# Reshaping a helical minibinder against an Arf-GAP domain

The target, an Arf-GAP domain-containing protein: MSDYKQLLLEIQKRPGNRLCFDCSAPNPQWASVSYGIFICLNCSGVHRSFGVHISFVRSISMDKWFDDQIKKMDFGGNEKAKEFFEAQPDYSSNMTTHQKYHSRFATAYRQKVG

The starting binder, 75 residues long: PSIREYLLQYEEYDRRYLAIVIRLLALRAAGEGSDEELERLYEESREYRELADETYYAIKSSADPAYFEEYFRNQ

In silico complex, binder last:
Amino acid sequence: MSDYKQLLLEIQKRPGNRLCFDCSAPNPQWASVSYGIFICLNCSGVHRSFGVHISFVRSISMDKWFDDQIKKMDFGGNEKAKEFFEAQPDYSSNMTTHQKYHSRFATAYRQKVG
Amino acid sequence: PSIREYLLQYEEYDRRYLAIVIRLLALRAAGEGSDEELERLYEESREYRELADETYYAIKSSADPAYFEEYFRNQ
Repeated sequence: MSDYKQLLLEIQKRPGNRLCFDCSAPNPQWASVSYGIFICLNCSGVHRSFGVHISFVRSISMDKWFDDQIKKMDFGGNEKAKEFFEAQPDYSSNMTTHQKYHSRFATAYRQKVG
Repeated sequence: PSIREYLLQYEEYDRRYLAIVIRLLALRAAGEGSDEELERLYEESREYRELADETYYAIKSSADPAYFEEYFRNQ
């Protein structure tokens, strides 16, 4: 229980996880457990606006973390999420964040992570 | 309560939590706030986080993912 924070920080050292998944801002302090991704404060606000059923946001430093949440971050990561999204035939680099996270492939990825 | 009522409840608790967290971050960045004030704000943030988490797990335990997504498509 008390060492989940340390595990999360180790996961955050992996390639891609030191930059916000959505805007590349350095040293993201928030995460979406739903996609196993690390995001900055501003992008976390955008994710919160989607509803917790679309994106479940937690603070890396301020929130309690549970084993199942750590496992999702361990399974996922920004690099893996990026590879999945960009491989999808209906993905476009021009998609808004709203379009991206309400897409067929985002729904599929949420289920894969969960 | 309905799933819609739970989602609104989650959003309210999460909003209150975030407002306190932003205040704490601002005070820390400015080097302001007594130890007592910072501790009180932290404790209040934990209360709202616990309420939000309790609400989230109630939602998660009561909803089929397919039904849950279908419900929101019809909003």

All structures and binding effects described here were computed, and none was measured.

The site on the target combined nonpolar side chains (W30, V52, F56 and M62) with charged and polar ones (R48, H53, R58, D63 and Q69). The binder met it with three helices. Helix 1 lay against target W30, R48 and V52, helix 2 ran past target M62, D63, R58 and F56, and helix 3 reached target H53. Each mutant was built on and compared with the baseline, the best design up to that point.

## R to V at position 46, Y to S at position 57, F to Y at position 68

Predicted affinity fell sharply, and the mutant could not be placed reliably on the target. In the baseline, Y57 of helix 2 hydrogen-bonded to target Q69, F68 of helix 3 rested on target H53, and R46 grazed target K64. Serine was probably too short to replace Y57, although any of the changes could have contributed.

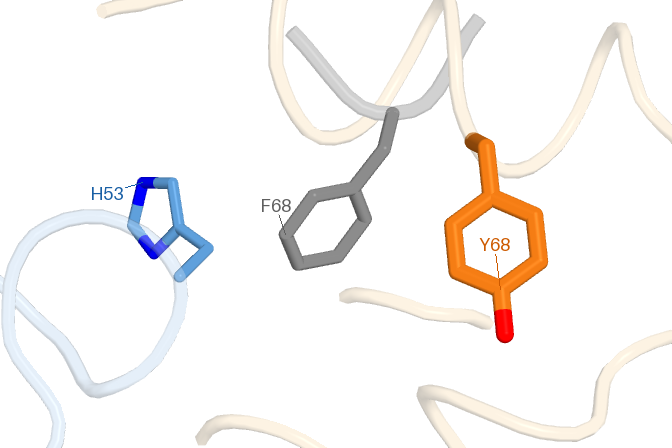
F to Y at position 68, overlaid on the earlier pose by target H53, with the old side chain gray, the new one orange and the target blue. Each close-up shows one of several predicted models, with close polar atoms joined by dashes; the description keeps to bonds found in a majority of the models.

## Y to F at position 10, L to M at position 18, Y to I at position 42

This mutant increased predicted affinity and became the baseline. On helix 1, F10 kept the tyrosine's contact with target V52 and added target F56, while M18 kept the leucine's contact with target R48 and added target W30. On helix 2, I42 lost the packing that Y42 had made against target M62. Flexible methionine sits well against aromatic rings, and the broader helix 1 contact may have outweighed that loss.

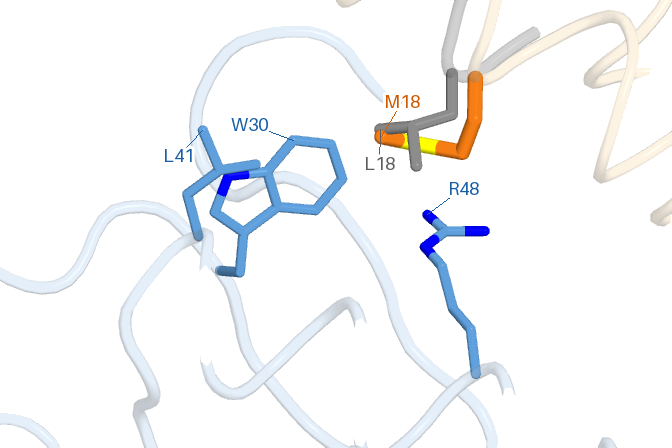
L to M at position 18, with target W30, L41 and R48.

## L to V at position 7, F to L at position 72

There was a large decrease in predicted affinity. V7 brushed target V52 just as L7 had, and L72 lay against target H53 as F72 had. Both side chains were smaller, but the contacts did not explain the loss.

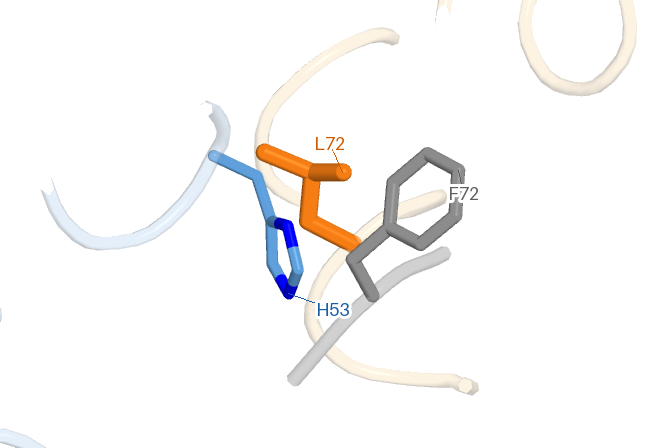
F to L at position 72, beside target H53.

## D to N at position 14, M to W at position 18, R to K at position 49

Predicted affinity dropped steeply, with no dependable model of the complex. All three positions had been near target R48. Neutral asparagine could not reproduce the salt bridge D14 made with it, and tryptophan may have crowded the space M18 filled against target W30. Lysine kept the charge of R49 but lacked the flat guanidinium end of that side chain, which had lain against target D63.

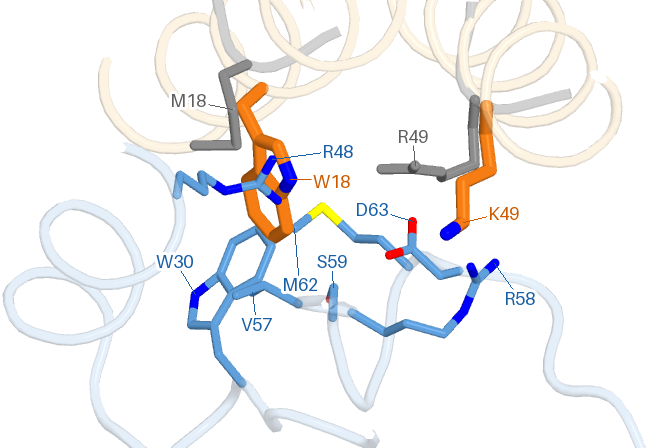
M to W at position 18 and R to K at position 49, overlaid on the earlier pose near target W30, R48 and D63.

## Y to K at position 17, R to A at position 49, Y to A at position 57

These changes greatly decreased predicted affinity. Y17 had packed on target W30 and hydrogen-bonded to target D63. K17 formed a salt bridge with that aspartate, but gave up the ring contact and brought positive charge close to target R48 and R58. A49 hardly reached target D63, and A57 lost the tyrosine's hydrogen bonds to target D68 and Q69. One new salt bridge apparently could not pay for so much lost contact.

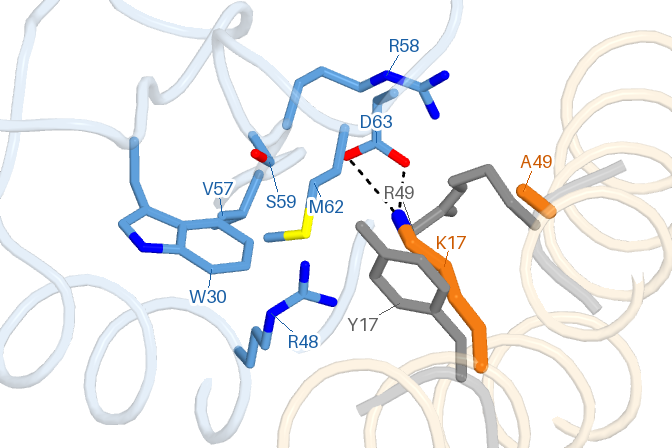
Y to K at position 17 and R to A at position 49, with target W30, R48, R58 and D63.

## R to K at position 49, Y to E at position 56, E to I at position 69

The mutant had far lower predicted affinity and no trustworthy binding mode. Y56 of helix 2 had covered target V52 and F56, a nonpolar patch likely to suit glutamate poorly. E69 had only skimmed target Q111 in this baseline, while lysine again replaced the arginine lying against target D63.

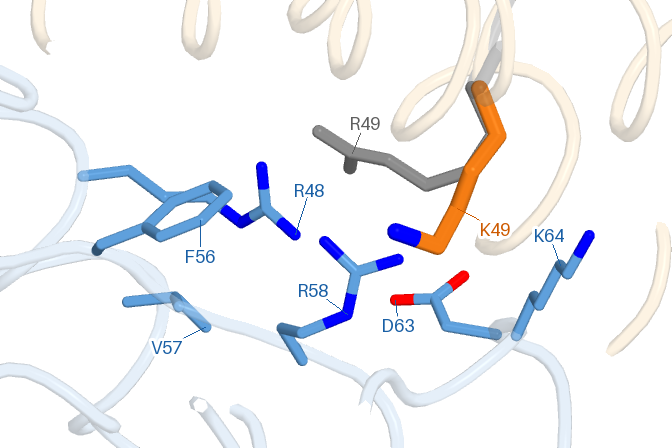
R to K at position 49, overlaid on the earlier pose near target R48, R58 and D63.

## D to F at position 14, R to Q at position 49, Y to F at position 56

Predicted affinity decreased heavily, and the binder's placement became uncertain. Phenylalanine at 14 removed the acidic partner of target R48, and glutamine at 49 removed the positive charge beside target D63. Position 56 kept its ring and lost only a hydroxyl, so the charge changes were the likelier causes.

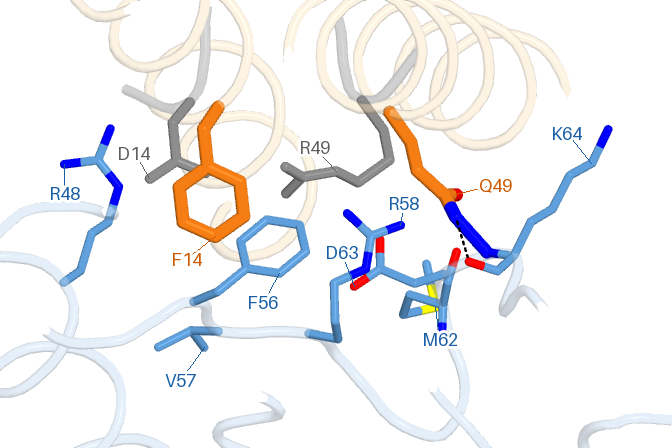
R to Q at position 49 and D to F at position 14, with target R48, R58 and D63.

## D to G at position 14, R to Y at position 49, D to Q at position 53

A major loss of predicted affinity followed, and no convincing complex emerged. Binder D14 and D53 had formed salt bridges with target R48 and R58, respectively, and neither replacement was acidic. With R49 also gone from beside target D63, the charge pairing across this region was dismantled. Glycine may have weakened helix 1 as well.

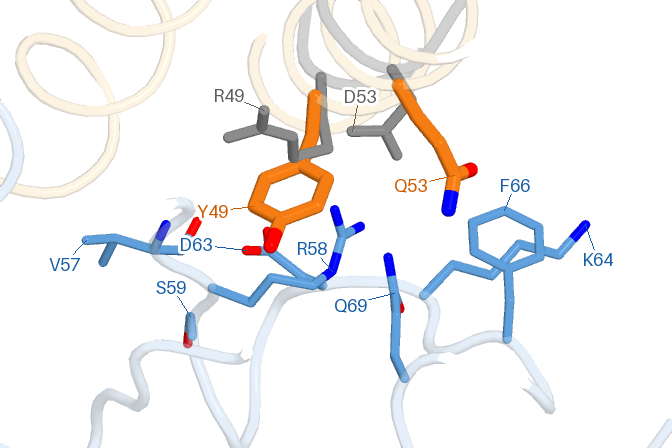
R to Y at position 49 and D to Q at position 53, overlaid on the earlier pose near target R58, D63 and Q69.

## M to L at position 18, Y to V at position 56, F to S at position 68

Predicted affinity was much reduced, and the docking was unreliable. Leucine at 18 merely restored the starting residue, which put more suspicion on the other changes. Valine offered less surface than Y56 for covering target V52 and F56, and serine removed the ring that had leaned on target H53.

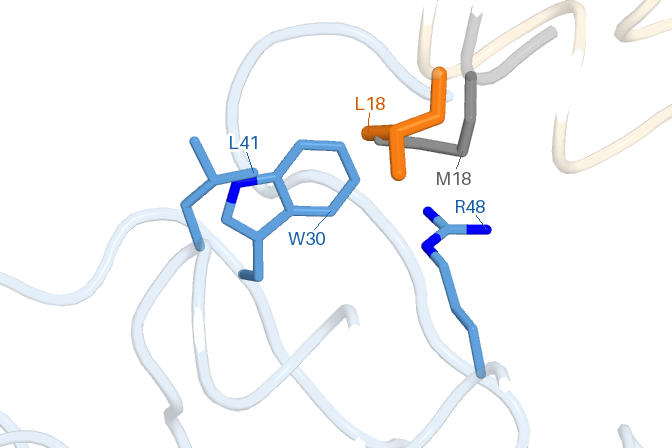
M to L at position 18, with target W30, L41 and R48.

## M to D at position 18, F to H at position 68

This pair sharply decreased predicted affinity and left the binding geometry unresolved. M18 had packed against target W30 and R48. Aspartate might seem a natural partner for the arginine, but it is short and costly to bury beside a tryptophan. Histidine put a more polar ring where F68 had met target H53, and its effect could not be separated here.

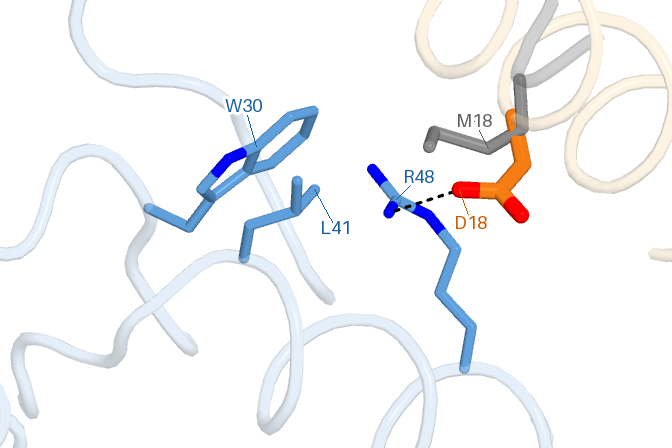
M to D at position 18, with target W30, L41 and R48.

## F to L at position 10, Y to P at position 56

Predicted affinity fell a long way, and the model settled on no credible pose. F10 and Y56 had converged on target V52 and F56 from different helices, so that patch lost both aromatic partners at once. Proline, lacking a backbone amide hydrogen, probably also disrupted helix 2.

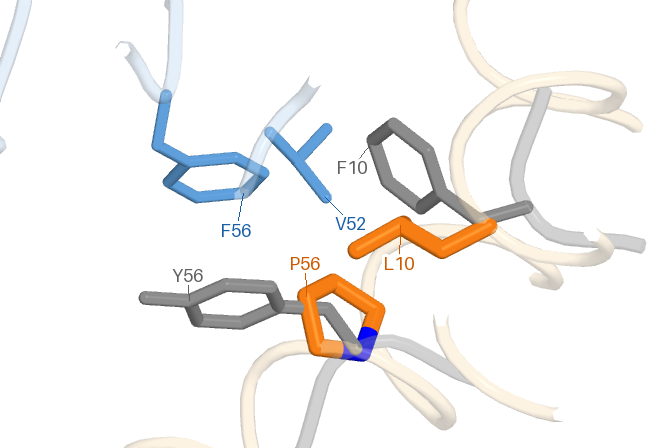
F to L at position 10 and Y to P at position 56, with target V52 and F56.

## Y to W at position 17, R to H at position 49

The result was another large decrease in predicted affinity, with no secure placement. Both original residues had contacted target D63. Tryptophan could in principle still pack on target W30, but it lacked the hydroxyl of Y17, and histidine was shorter than R49 and likely uncharged.

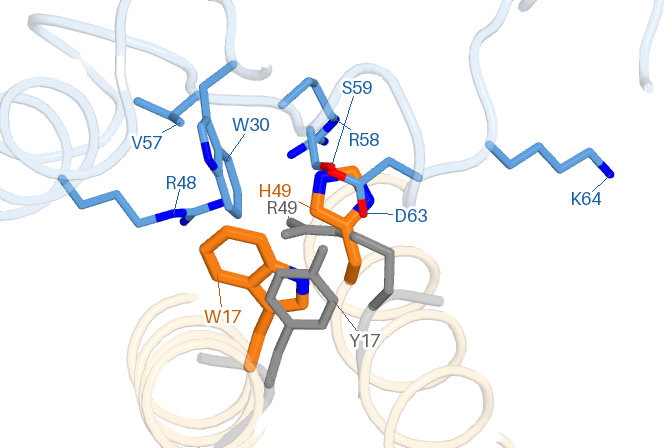
R to H at position 49 and Y to W at position 17, overlaid on the earlier pose near target W30, R58 and D63.

## F to H at position 68, F to R at position 72

Predicted affinity increased, and both changes were carried into the baseline. The two phenylalanines of helix 3 had packed on target H53, yet neither H68 nor R72 kept a persistent contact with the target, so these contacts did not explain the gain. H68 was evidently tolerable in this setting, which pointed to D18 as the likelier problem in their earlier pairing.

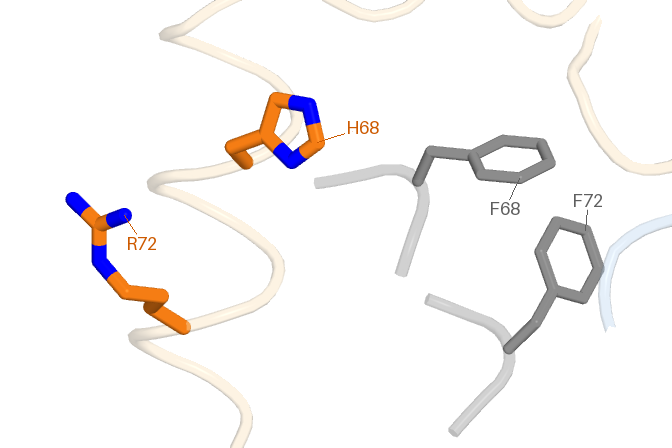
F to R at position 72 and F to H at position 68, with the old binder overlaid on the new pose and no target residue near enough to draw.

## L to R at position 7, F to R at position 10

The two arginines caused a steep decrease in predicted affinity, and the complex could not be modelled with confidence. In this baseline L7 packed on target H53, and F10 on target V52 and F56. Charged side chains were probably ill suited to that largely nonpolar surface, especially with target R58 nearby.

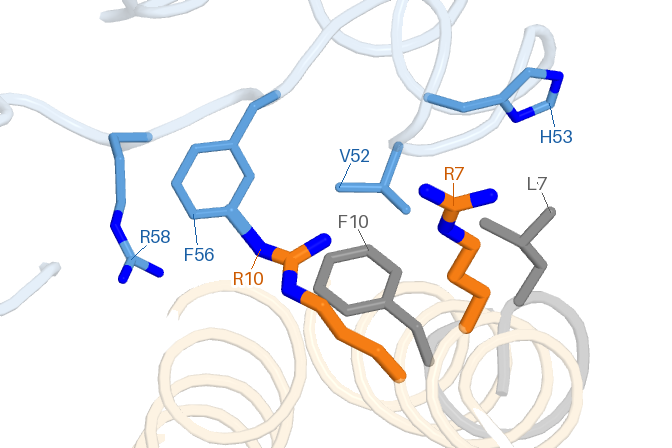
F to R at position 10 and L to R at position 7, with target V52, H53, F56 and R58.

## F to Y at position 10, I to H at position 42, R to Q at position 46

Together these increased predicted affinity, giving a new baseline. Y10, the starting residue, covered target V52 and F56 as F10 had. The larger difference lay on helix 2, where neither I42 nor R46 had held a lasting contact. H42 and Q46 both hydrogen-bonded to the backbone of target M62, and Q46 also bonded to target D63. Binder Y17 gained packing on target W30 and D63. Polar groups of the right length seemed to secure this target loop, though no change was tested alone.

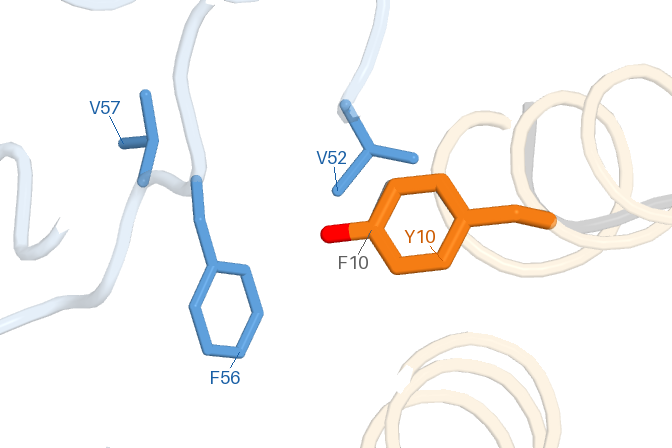
F to Y at position 10, with target V52, F56 and V57.

## Y to F at position 10, Q to R at position 46, K to D at position 60

Predicted affinity decreased. F10 preserved the packing on target V52 and F56, but R46 lost the glutamine's hydrogen bonds to target M62 and D63. H42 also let go of the target M62 backbone, and Y17 stopped packing on target D63. D60 removed the like-charge pairing of K60 with target K72 without forming a salt bridge. The loosened grip on the loop was the most plausible cause.

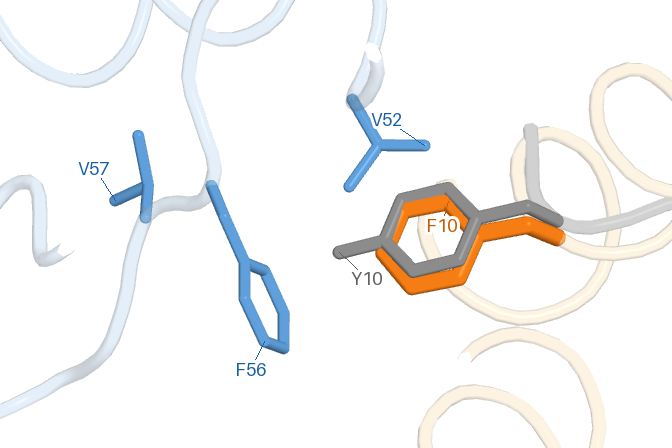
Y to F at position 10, with target V52, F56 and V57.

## D to I at position 53, Q to D at position 75

This mutant showed a large drop in predicted affinity. I53 packed on target F56 in place of the aspartate's salt bridge with target R58. At the binder's C-terminus, D75 lost the glancing contacts of Q75 with target H53, T107, R110 and Q111. Binder R49 gained a salt bridge with target D63 and a hydrogen bond to the target V57 backbone, but these apparently could not make up for leaving target R58 without its partner.

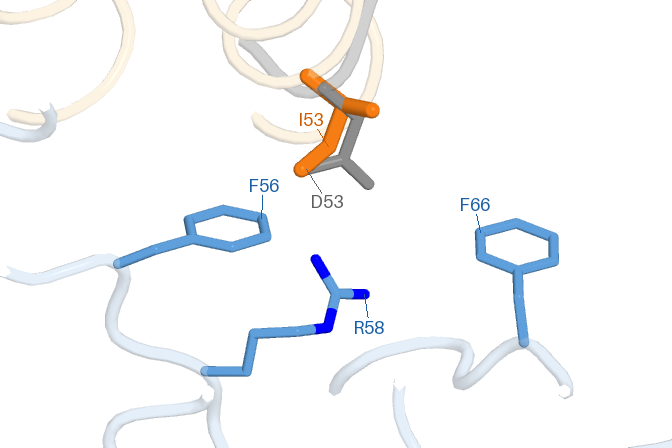
D to I at position 53, with target F56, R58 and F66.

## Q to T at position 46, K to R at position 60

Predicted affinity went down. T46 made neither of the glutamine's bonds to target M62 and D63, presumably because it was too short, while R60 stayed near target K72 much as the lysine had. Once more, H42 lost its backbone bond and Y17 its packing on target D63, suggesting that Q46 supported its neighbours' contacts as well as making its own.

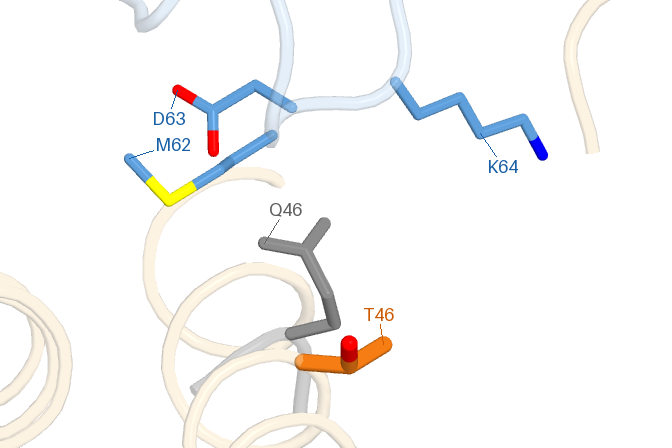
Q to T at position 46, with target M62, D63 and K64.

## Y to S at position 17, D to Y at position 53, Q to D at position 75

Predicted affinity decreased greatly, and the binder shifted on the target. S17 lost the tyrosine's hold on target W30 and D63, Y53 traded the salt bridge with target R58 for packing on target F56 and F66, and D75 made no stable contact. Binder R49 gained a salt bridge with target D63, but L7 left target H53, Y10 left target F56, and H42 left the target M62 backbone. Removing two anchors together probably let the interface slide.

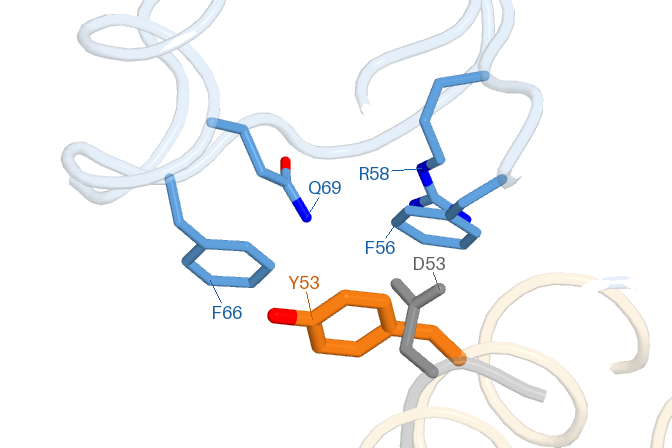
D to Y at position 53, with target F56, R58, F66 and Q69.

## The final design and what the target wants

The best design overall was the baseline that introduced H42 and Q46: PSIREYLLQYEEYDRRYMAIVIRLLALRAAGEGSDEELERLHEESQEYRELADETYYAIKSSADPAYHEEYRRNQ

Its predicted affinity was far above that of the start, and its interface was modelled with confidence. It differed by L to M at position 18, Y to H at position 42, R to Q at position 46, F to H at position 68 and F to R at position 72.

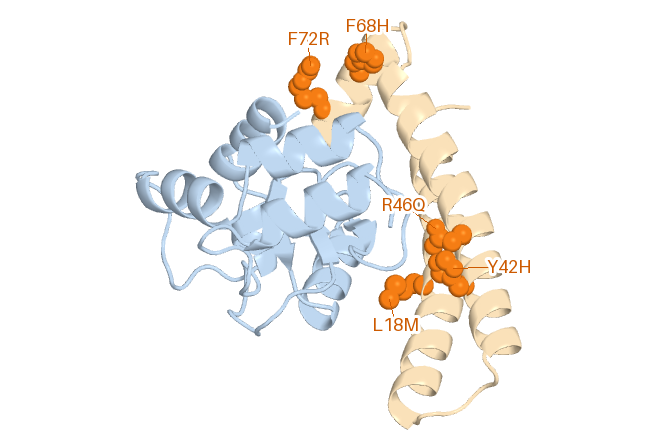
The final complex, with the target pale blue, the binder pale orange and the side chains that differ from the start as orange spheres.

Because changes always came in groups, the preferences at single positions remained inferences. The predictions favored nonpolar cover in two places. Target V52 and F56 took aromatic rings from binder positions 10 (Y or F) and 56 (Y), with L7 alongside on target H53. Target W30 took Y17, M18 and V21. Helix 3 did not need its phenylalanines, and in the final design Y71 and the backbone of N74 met target H53.

Between and around these patches, the predictions favored matched polar groups: acidic D14 and D53 for target R48 and R58, H42 and Q46 for the backbone of target M62, Y17 and Q46 for target D63, and Y57 for target D68 and Q69. R49 appeared worth keeping despite the target arginines nearby, since every mutant that replaced it lost much predicted affinity. They disfavored charges on the nonpolar patches, small side chains in place of the tyrosines at 17, 56 and 57, a longer or shorter replacement for Q46, and trading away either aspartate's salt bridge, even for new packing.